The target is a bacterial DUF4265 domain-containing protein.

Target sequence: MKMKKLFLNLEVIDGYPPVSMESIWAEVTEEGYLKINNIPFYSKEISLGDIVSGIQTEENYLFYDKTIIHSQNSTLRIIFFNENQKFKDKILTKLIDLGCEYEAFNVNFYAINIPIQVDIEDIYLFLDEFVETDDLDYDTGYLAQ

Starting minibinder: KNKAFIKIYDEDGPLFTFGIYPNRSEEMQKERLEELIDQFDKEDLEEEVEADTEDEELLELLEEIAEFVEELLES

All structures and binding outcomes here are computed predictions, not measurements.

## Trial 1: position 7

Consider p.Lys7Arg, in the binder's first strand, where the lysine has no steady target contact. Relative to the starting design, our first baseline, predicted affinity is essentially unchanged. The arginine forms a salt bridge with target Asp89, but an exposed ion pair may barely repay the cost of shedding water. The baseline stays.

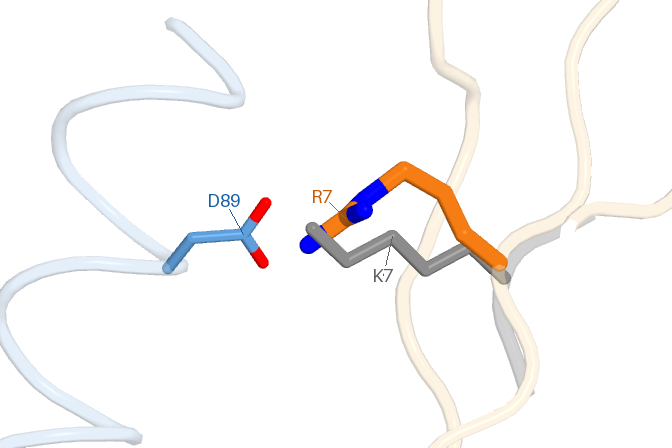
The site of p.Lys7Arg with target Asp89, with the old side chain gray, the new one orange and target residues blue. Only one of the repeated predictions is pictured each time, with dashes for its possible hydrogen bonds; a bond that most other predictions lack is treated as absent in the text.

## Trial 2: positions 15, 29 and 39

This trial combines p.Leu15Ser in the second strand with p.Gln29Ile and p.Gln39Glu in the first helix. Leu15 grazes target Gln85, Gln29 has no steady partner, and Gln39 brushes target Phe105 and Asn106. The prediction: a better binder.

Ser15 hydrogen-bonds to target Gln85, while Ile29 and Glu39 make no steady contact. Binder Lys7 now pairs with target Asp89, and binder Thr17 shifts its backbone hydrogen bond from target Tyr102 to Tyr110. A small polar residue plausibly suits the neighboring glutamine, but no substitution can be credited individually. All three enter the baseline.

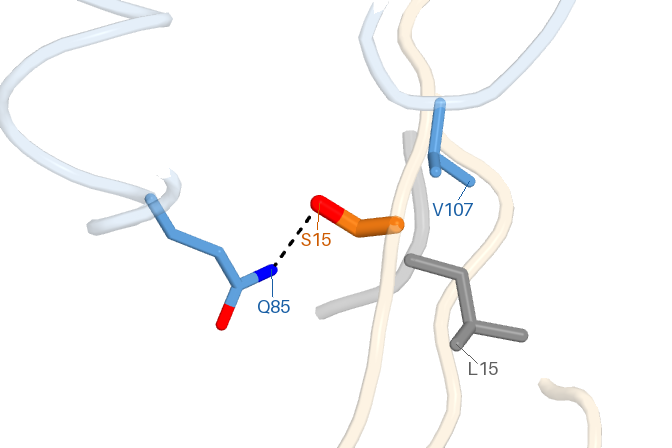
The site of p.Leu15Ser with target Gln85 and Val107.

## Trial 3: positions 24, 31 and 32

Next come p.Arg24Lys, p.Glu31Lys and p.Arg32Tyr. From a loop, Arg24 forms salt bridges with target Glu101 and Glu103, lies against Leu48 and hydrogen-bonds to the Asn37 backbone. In the helix, Glu31 rests on target Trp25, and Arg32 hydrogen-bonds to the backbone of target Ala104. The set likely makes the binder much looser than the baseline.

No reliable pose emerges, so there are no new contacts to inspect. Lysine keeps the charge at position 24 but may fail to replace arginine's broad hydrogen-bonding group; the other substitutions could also contribute.

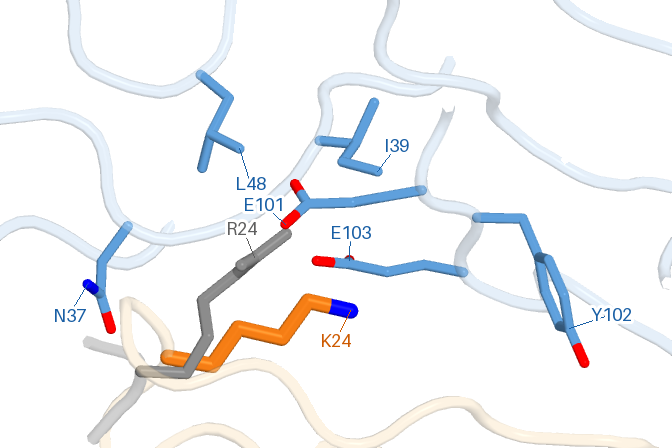
The site of p.Arg24Lys, overlaid on the earlier pose, with target Asn37, Leu48, Glu101 and Glu103.

## Trial 4: positions 7, 31 and 35

Binder Lys7 pairs with target Asp89, Glu31 touches target Trp25, and helical Glu35 pairs with target Lys5. Swap in p.Lys7Asp, p.Glu31Tyr and p.Glu35Gln, and the binder ends up weaker in the model.

Tyr31 keeps the Trp25 contact and hydrogen-bonds to target Lys5, but Asp7 and Gln35 have no steady partners. Losing both salt bridges may outweigh whatever tyrosine offers. The baseline stays.

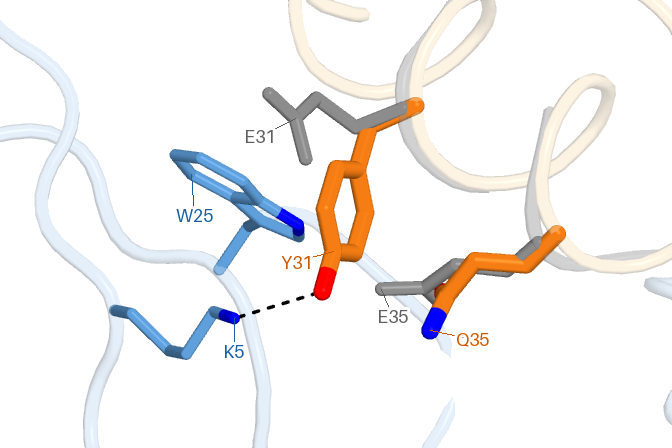
The sites of p.Glu31Tyr and p.Glu35Gln with target Lys5 and Trp25.

## Trial 5: position 3

The substitution p.Lys3Tyr replaces a first-strand lysine that lies against target Ile96 and pairs with Asp97. Per the model, it probably boosts affinity.

Tyr3 keeps the Ile96 contact without the salt bridge, while binder Phe5 loses contact with target Ile96 and Tyr102. An aromatic ring may cover the hydrophobic isoleucine better than a flexible lysine does. Tyr3 joins the baseline.

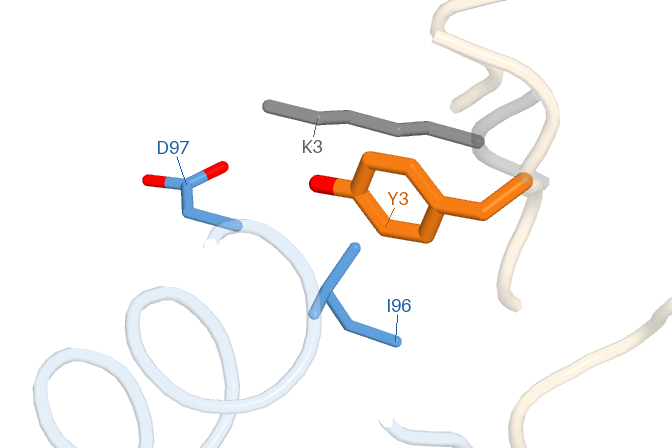
The site of p.Lys3Tyr with target Ile96 and Asp97.

## Trial 6: positions 7, 16 and 25

Here p.Lys7Asp accompanies p.Phe16Lys and p.Ser25Ala. Lys7 pairs with target Asp89, and second-strand Phe16 sits against target Ala104 and Val107. Loop residue Ser25 touches target Met3 and makes a backbone hydrogen bond to Asn37. As a result of these substitutions, much predicted affinity is lost.

The binder has no dependable placement. Like charges facing each other and a lysine on a hydrophobic patch are both plausible, inseparable causes. The baseline stays.

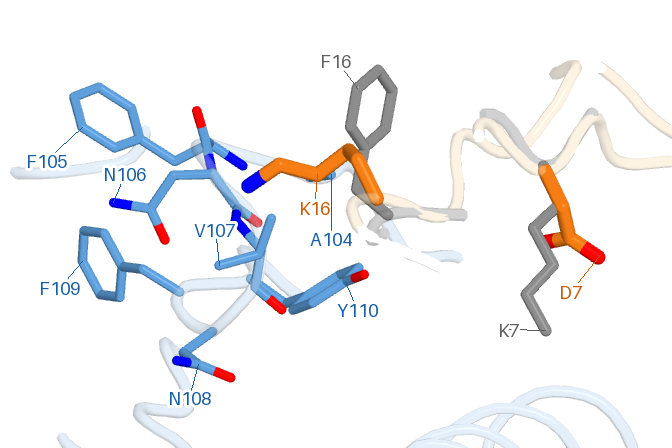
The sites of p.Phe16Lys and p.Lys7Asp, overlaid on the earlier pose, with target residues including Ala104, Val107 and Tyr110.

## Trial 7: position 19

Consider p.Gly19Gln, where a second-strand glycine just reaches target Tyr102. Relative to the baseline, computed affinity is sharply lowered.

Gln19 contacts target Ile96 and Tyr102, but binder Tyr3 leaves Ile96 and binder Phe16 leaves target Ala104. Glycine probably lets the strand approach closely, so an added side chain can gain contacts while displacing its neighbors. Gly19 stays.

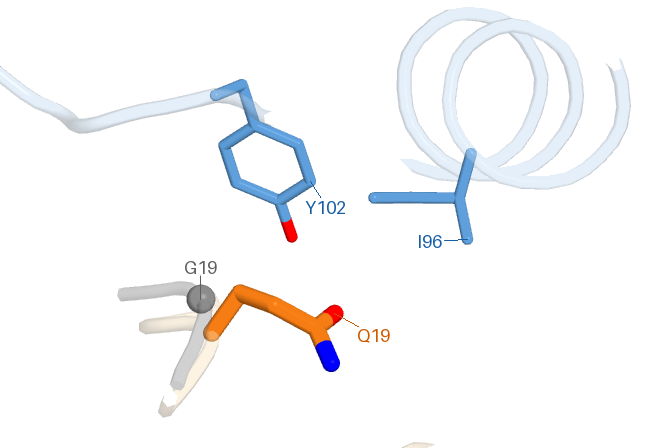
The site of p.Gly19Gln with target Ile96 and Tyr102.

## Trial 8: position 24

Now p.Arg24Ser alone replaces the arginine that touches target Leu48 and bridges Glu101 and Glu103. The prediction: a far worse binder.

Ser24 has no steady partner, and binder Asn23 loses its backbone hydrogen bond to target Asn37. Short, neutral serine presumably cannot serve the paired acids, and contacts gained elsewhere do not compensate. Arg24 stays.

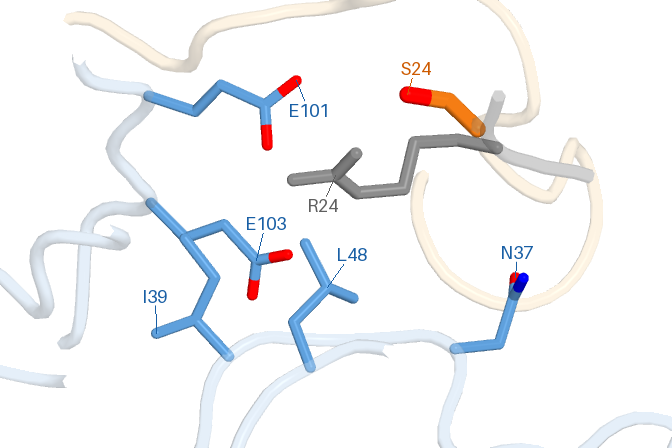
The site of p.Arg24Ser with target Asn37, Ile39, Leu48, Glu101 and Glu103.

## Trial 9: position 32

Binder Arg32 hydrogen-bonds to the backbone of target Ala104. Introducing p.Arg32Leu likely makes the binder looser than the baseline.

Leu32 settles against target Trp25 instead, and its side chain cannot hydrogen-bond. Arginine's reach and polar tip seem better suited here, so it stays.

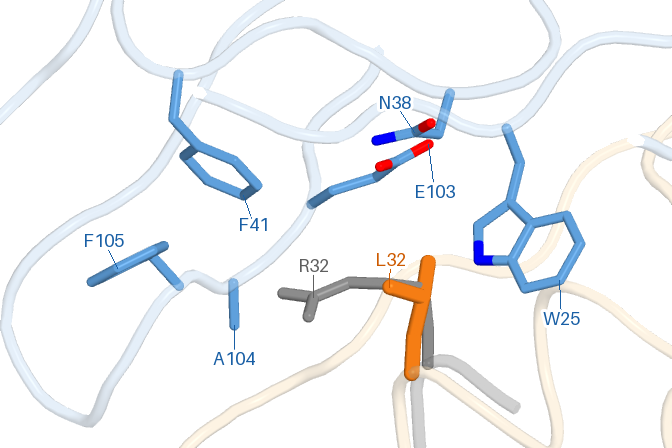
The site of p.Arg32Leu with target residues including Trp25, Ala104 and Phe105.

## Trial 10: position 7

Binder Lys7 now has a salt bridge to target Asp89, unlike in the starting design. Swap in p.Lys7Arg, and the binder is predicted to bind about as well as the baseline.

Arginine keeps the bridge, suggesting that either positive side chain serves. Lys7 stays.

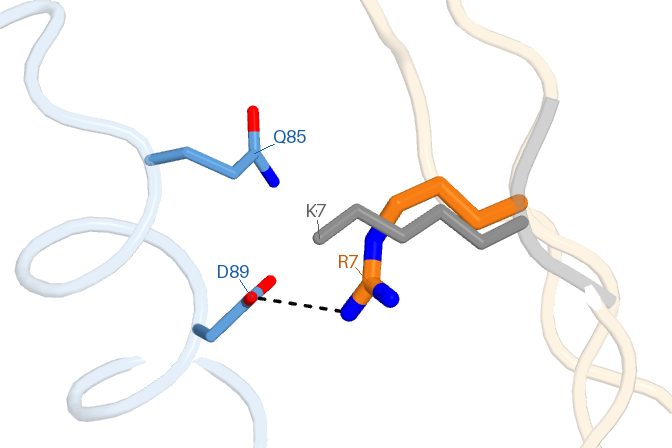
The site of p.Lys7Arg with target Gln85 and Asp89.

## Trial 11: position 18

The substitution p.Phe18Leu alters a second-strand residue that only skims target Tyr102 and Ala104. Per the model, it probably lowers affinity.

Leu18 also touches the target lightly, while binder Phe16 loses target Ala104. The direct contacts explain little; the phenylalanine may brace the binder's own structure. It stays.

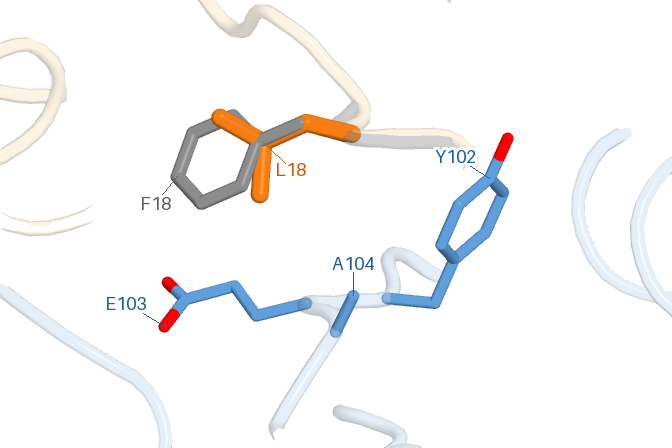
The site of p.Phe18Leu with target Tyr102, Glu103 and Ala104.

## Trial 12: position 36

In the first helix, Leu36 lies against target Phe105. As a result of p.Leu36Ile, predicted affinity is gained.

Ile36 touches both Ala104 and Phe105 of the target. Binder Ser15 adds a backbone hydrogen bond to target Lys88, and binder Glu31 hydrogen-bonds to target Trp25. Since these isomers differ in branching, shape is the likely explanation. Ile36 joins the baseline.

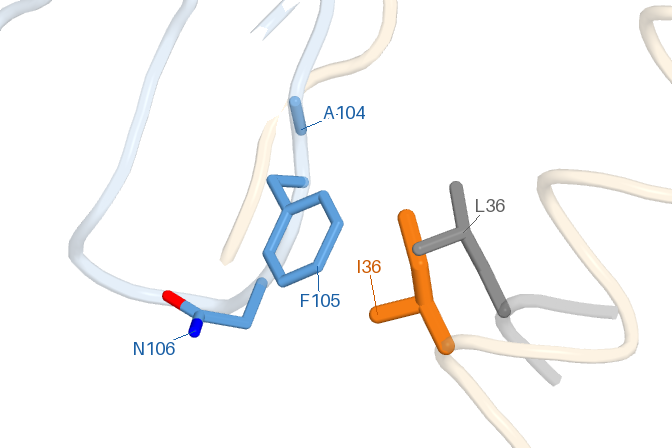
The site of p.Leu36Ile with target Ala104, Phe105 and Asn106.

## Trial 13: positions 19, 27 and 28

Consider p.Gly19Leu, p.Glu27Leu and p.Met28Leu. Gly19 grazes target Tyr102; helical Glu27 and Met28 both contact target Trp25, and Met28 also reaches Asn38. Relative to the baseline, modelled affinity falls steeply.

The pose is too uncertain to read. Crowding at position 19 would fit trial 7, though the helix substitutions may contribute. The baseline stays.

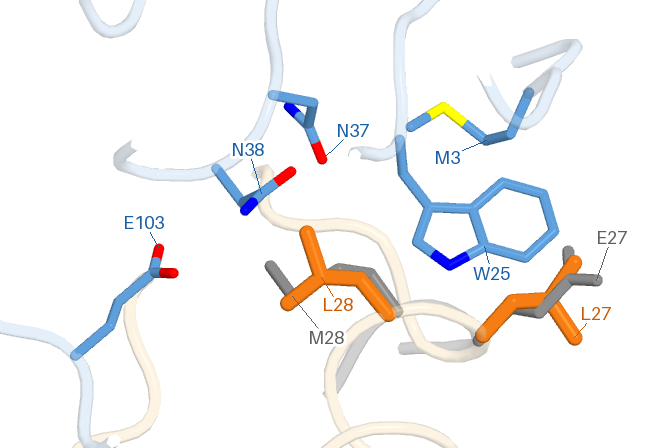
The sites of p.Met28Leu and p.Glu27Leu with target residues including Trp25 and Asn38.

## Trial 14: positions 7, 19 and 28

This trial joins p.Lys7Arg, p.Gly19Gln and p.Met28Gln. The old residues meet target Asp89, Tyr102 (lightly), and Trp25 and Asn38, respectively. The prediction: a much worse binder.

Arg7 keeps its bridge, Gln19 presses on target Tyr102, and Gln28 retains methionine's contacts while hydrogen-bonding to target Glu103. However, binder Tyr3 loses target Ile96, and binder Thr17 loses target Tyr102 and Tyr110. Given trial 7, Gln19 is the leading suspect. The baseline stays.

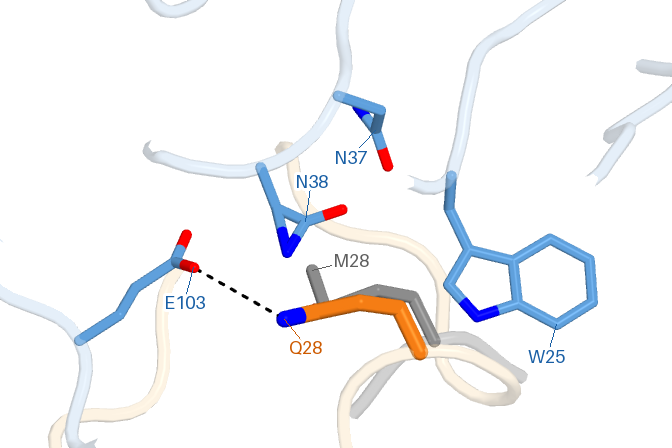
The site of p.Met28Gln with target Trp25, Asn37, Asn38 and Glu103.

## Trial 15: positions 7, 16 and 19

Here p.Lys7Arg and p.Gly19Gln come with p.Phe16Ala. Lys7 pairs with target Asp89, Gly19 skims target Tyr102, and Phe16 covers target Ala104 and Val107. Together they likely make the binder looser than the baseline.

Arg7 keeps the bridge, and Ala16 retains only Val107. Gln19 contacts target Ile96 and Tyr102, and binder Tyr3 again leaves Ile96. Crowding remains plausible, but the contacts do not explain why this loss is milder than in the other Gln19 trials. The baseline stays.

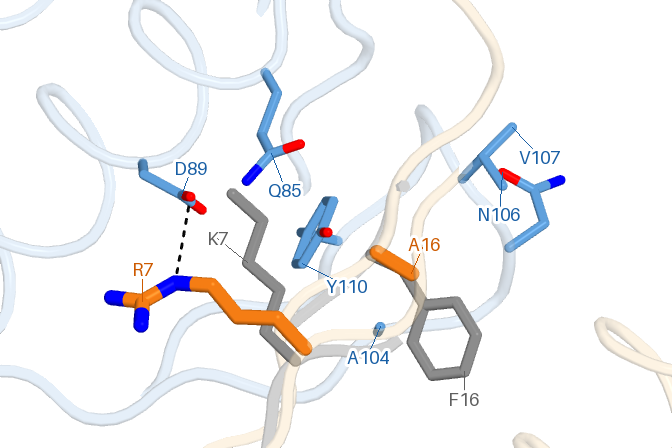
The sites of p.Phe16Ala and p.Lys7Arg with target residues including Asp89, Ala104 and Val107.

## Trial 16: positions 7, 18 and 24

Binder Lys7 pairs with target Asp89, Phe18 now rests on target Glu103 and Ala104, and Arg24 engages target Asn37, Leu48, Glu101 and Glu103. Swap in p.Lys7Arg, p.Phe18Trp and p.Arg24Lys, and the binder ends up far weaker in the prediction.

No convincing complex forms in the model. Arg7 is tolerated alone, so suspicion falls on tryptophan's bulk, lysine's smaller polar tip, or both. The baseline stays.

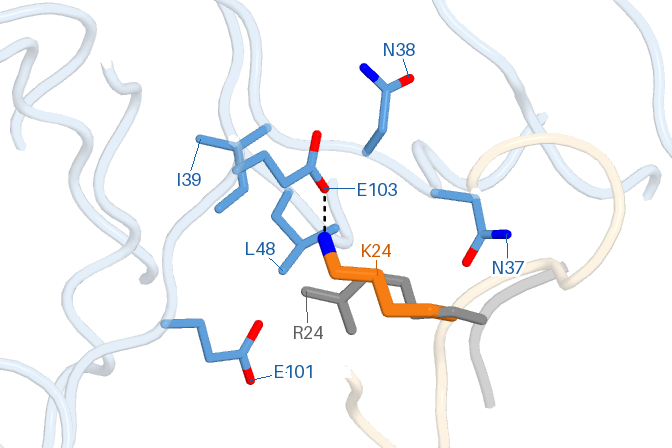
The site of p.Arg24Lys with target residues including Asn37, Leu48, Glu101 and Glu103.

## Trial 17: positions 21, 24 and 27

The substitutions are p.Tyr21Ala, p.Arg24Leu and p.Glu27Lys. Loop residue Tyr21 contacts target Ile96, Glu101 and Tyr102, and hydrogen-bonds to the Tyr102 backbone. Arg24 holds the target's paired glutamates, and Glu27 touches target Trp25. Per the model, the set probably lowers affinity greatly.

The binder cannot be placed with confidence. Removing both the ring and the arginine probably strips the loop of its grip, although the effects are not separated. The baseline stays.

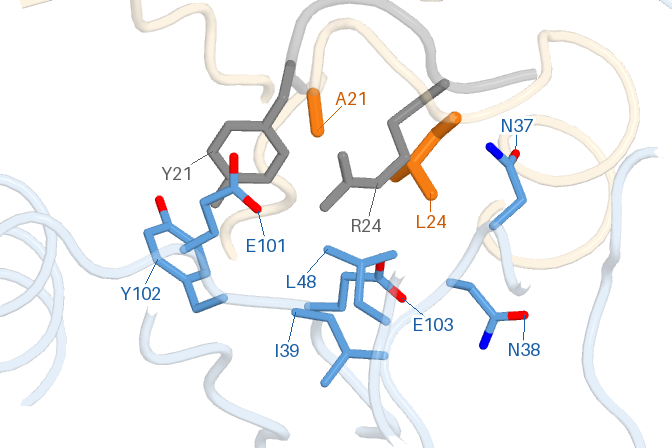
The sites of p.Arg24Leu and p.Tyr21Ala, overlaid on the earlier pose, with target residues including Leu48, Glu101, Tyr102 and Glu103.

## The best design and what the target wants

The best design comes from trial 12 and carries p.Lys3Tyr, p.Leu15Ser, p.Gln29Ile, p.Leu36Ile and p.Gln39Glu. It is predicted to bind far better than the starting design, with a confidently modelled interface.

Final sequence: KNYAFIKIYDEDGPSFTFGIYPNRSEEMIKERLEEIIDEFDKEDLEEEVEADTEDEELLELLEEIAEFVEELLES

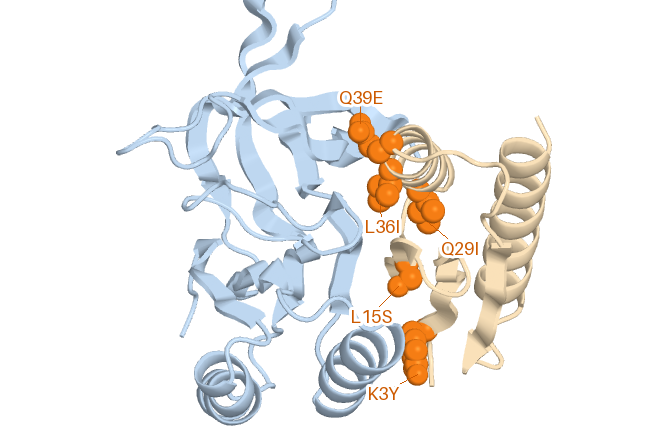
The final complex, target pale blue and binder pale orange, with side chains that differ from the start as orange spheres.

The predictions favor arginine at binder position 24, against target Glu101 and Glu103, and glycine at 19, beside target Tyr102. Every variant replacing either fares worse. They also favor well-fitted hydrophobic surfaces: binder Tyr3 on target Ile96, Ile36 on target Ala104 and Phe105, and Phe18 beside target Glu103 and Ala104. Arginine is preferred over leucine at 32, although in the final pose it rests on target Phe105 without its earlier hydrogen bond.

Binder position 7 accepts lysine or arginine opposite target Asp89. Binder Phe16 on target Val107, Tyr21 on target Tyr102, Ser15 by target Gln85, and Glu27, Met28 and Glu31 around target Trp25 look worth keeping, though none is tested alone.

The predictions argue against adding a side chain at 19, losing arginine at 24 or 32, shrinking Phe18 and, less certainly, placing an acid at 7 or a charge at 16.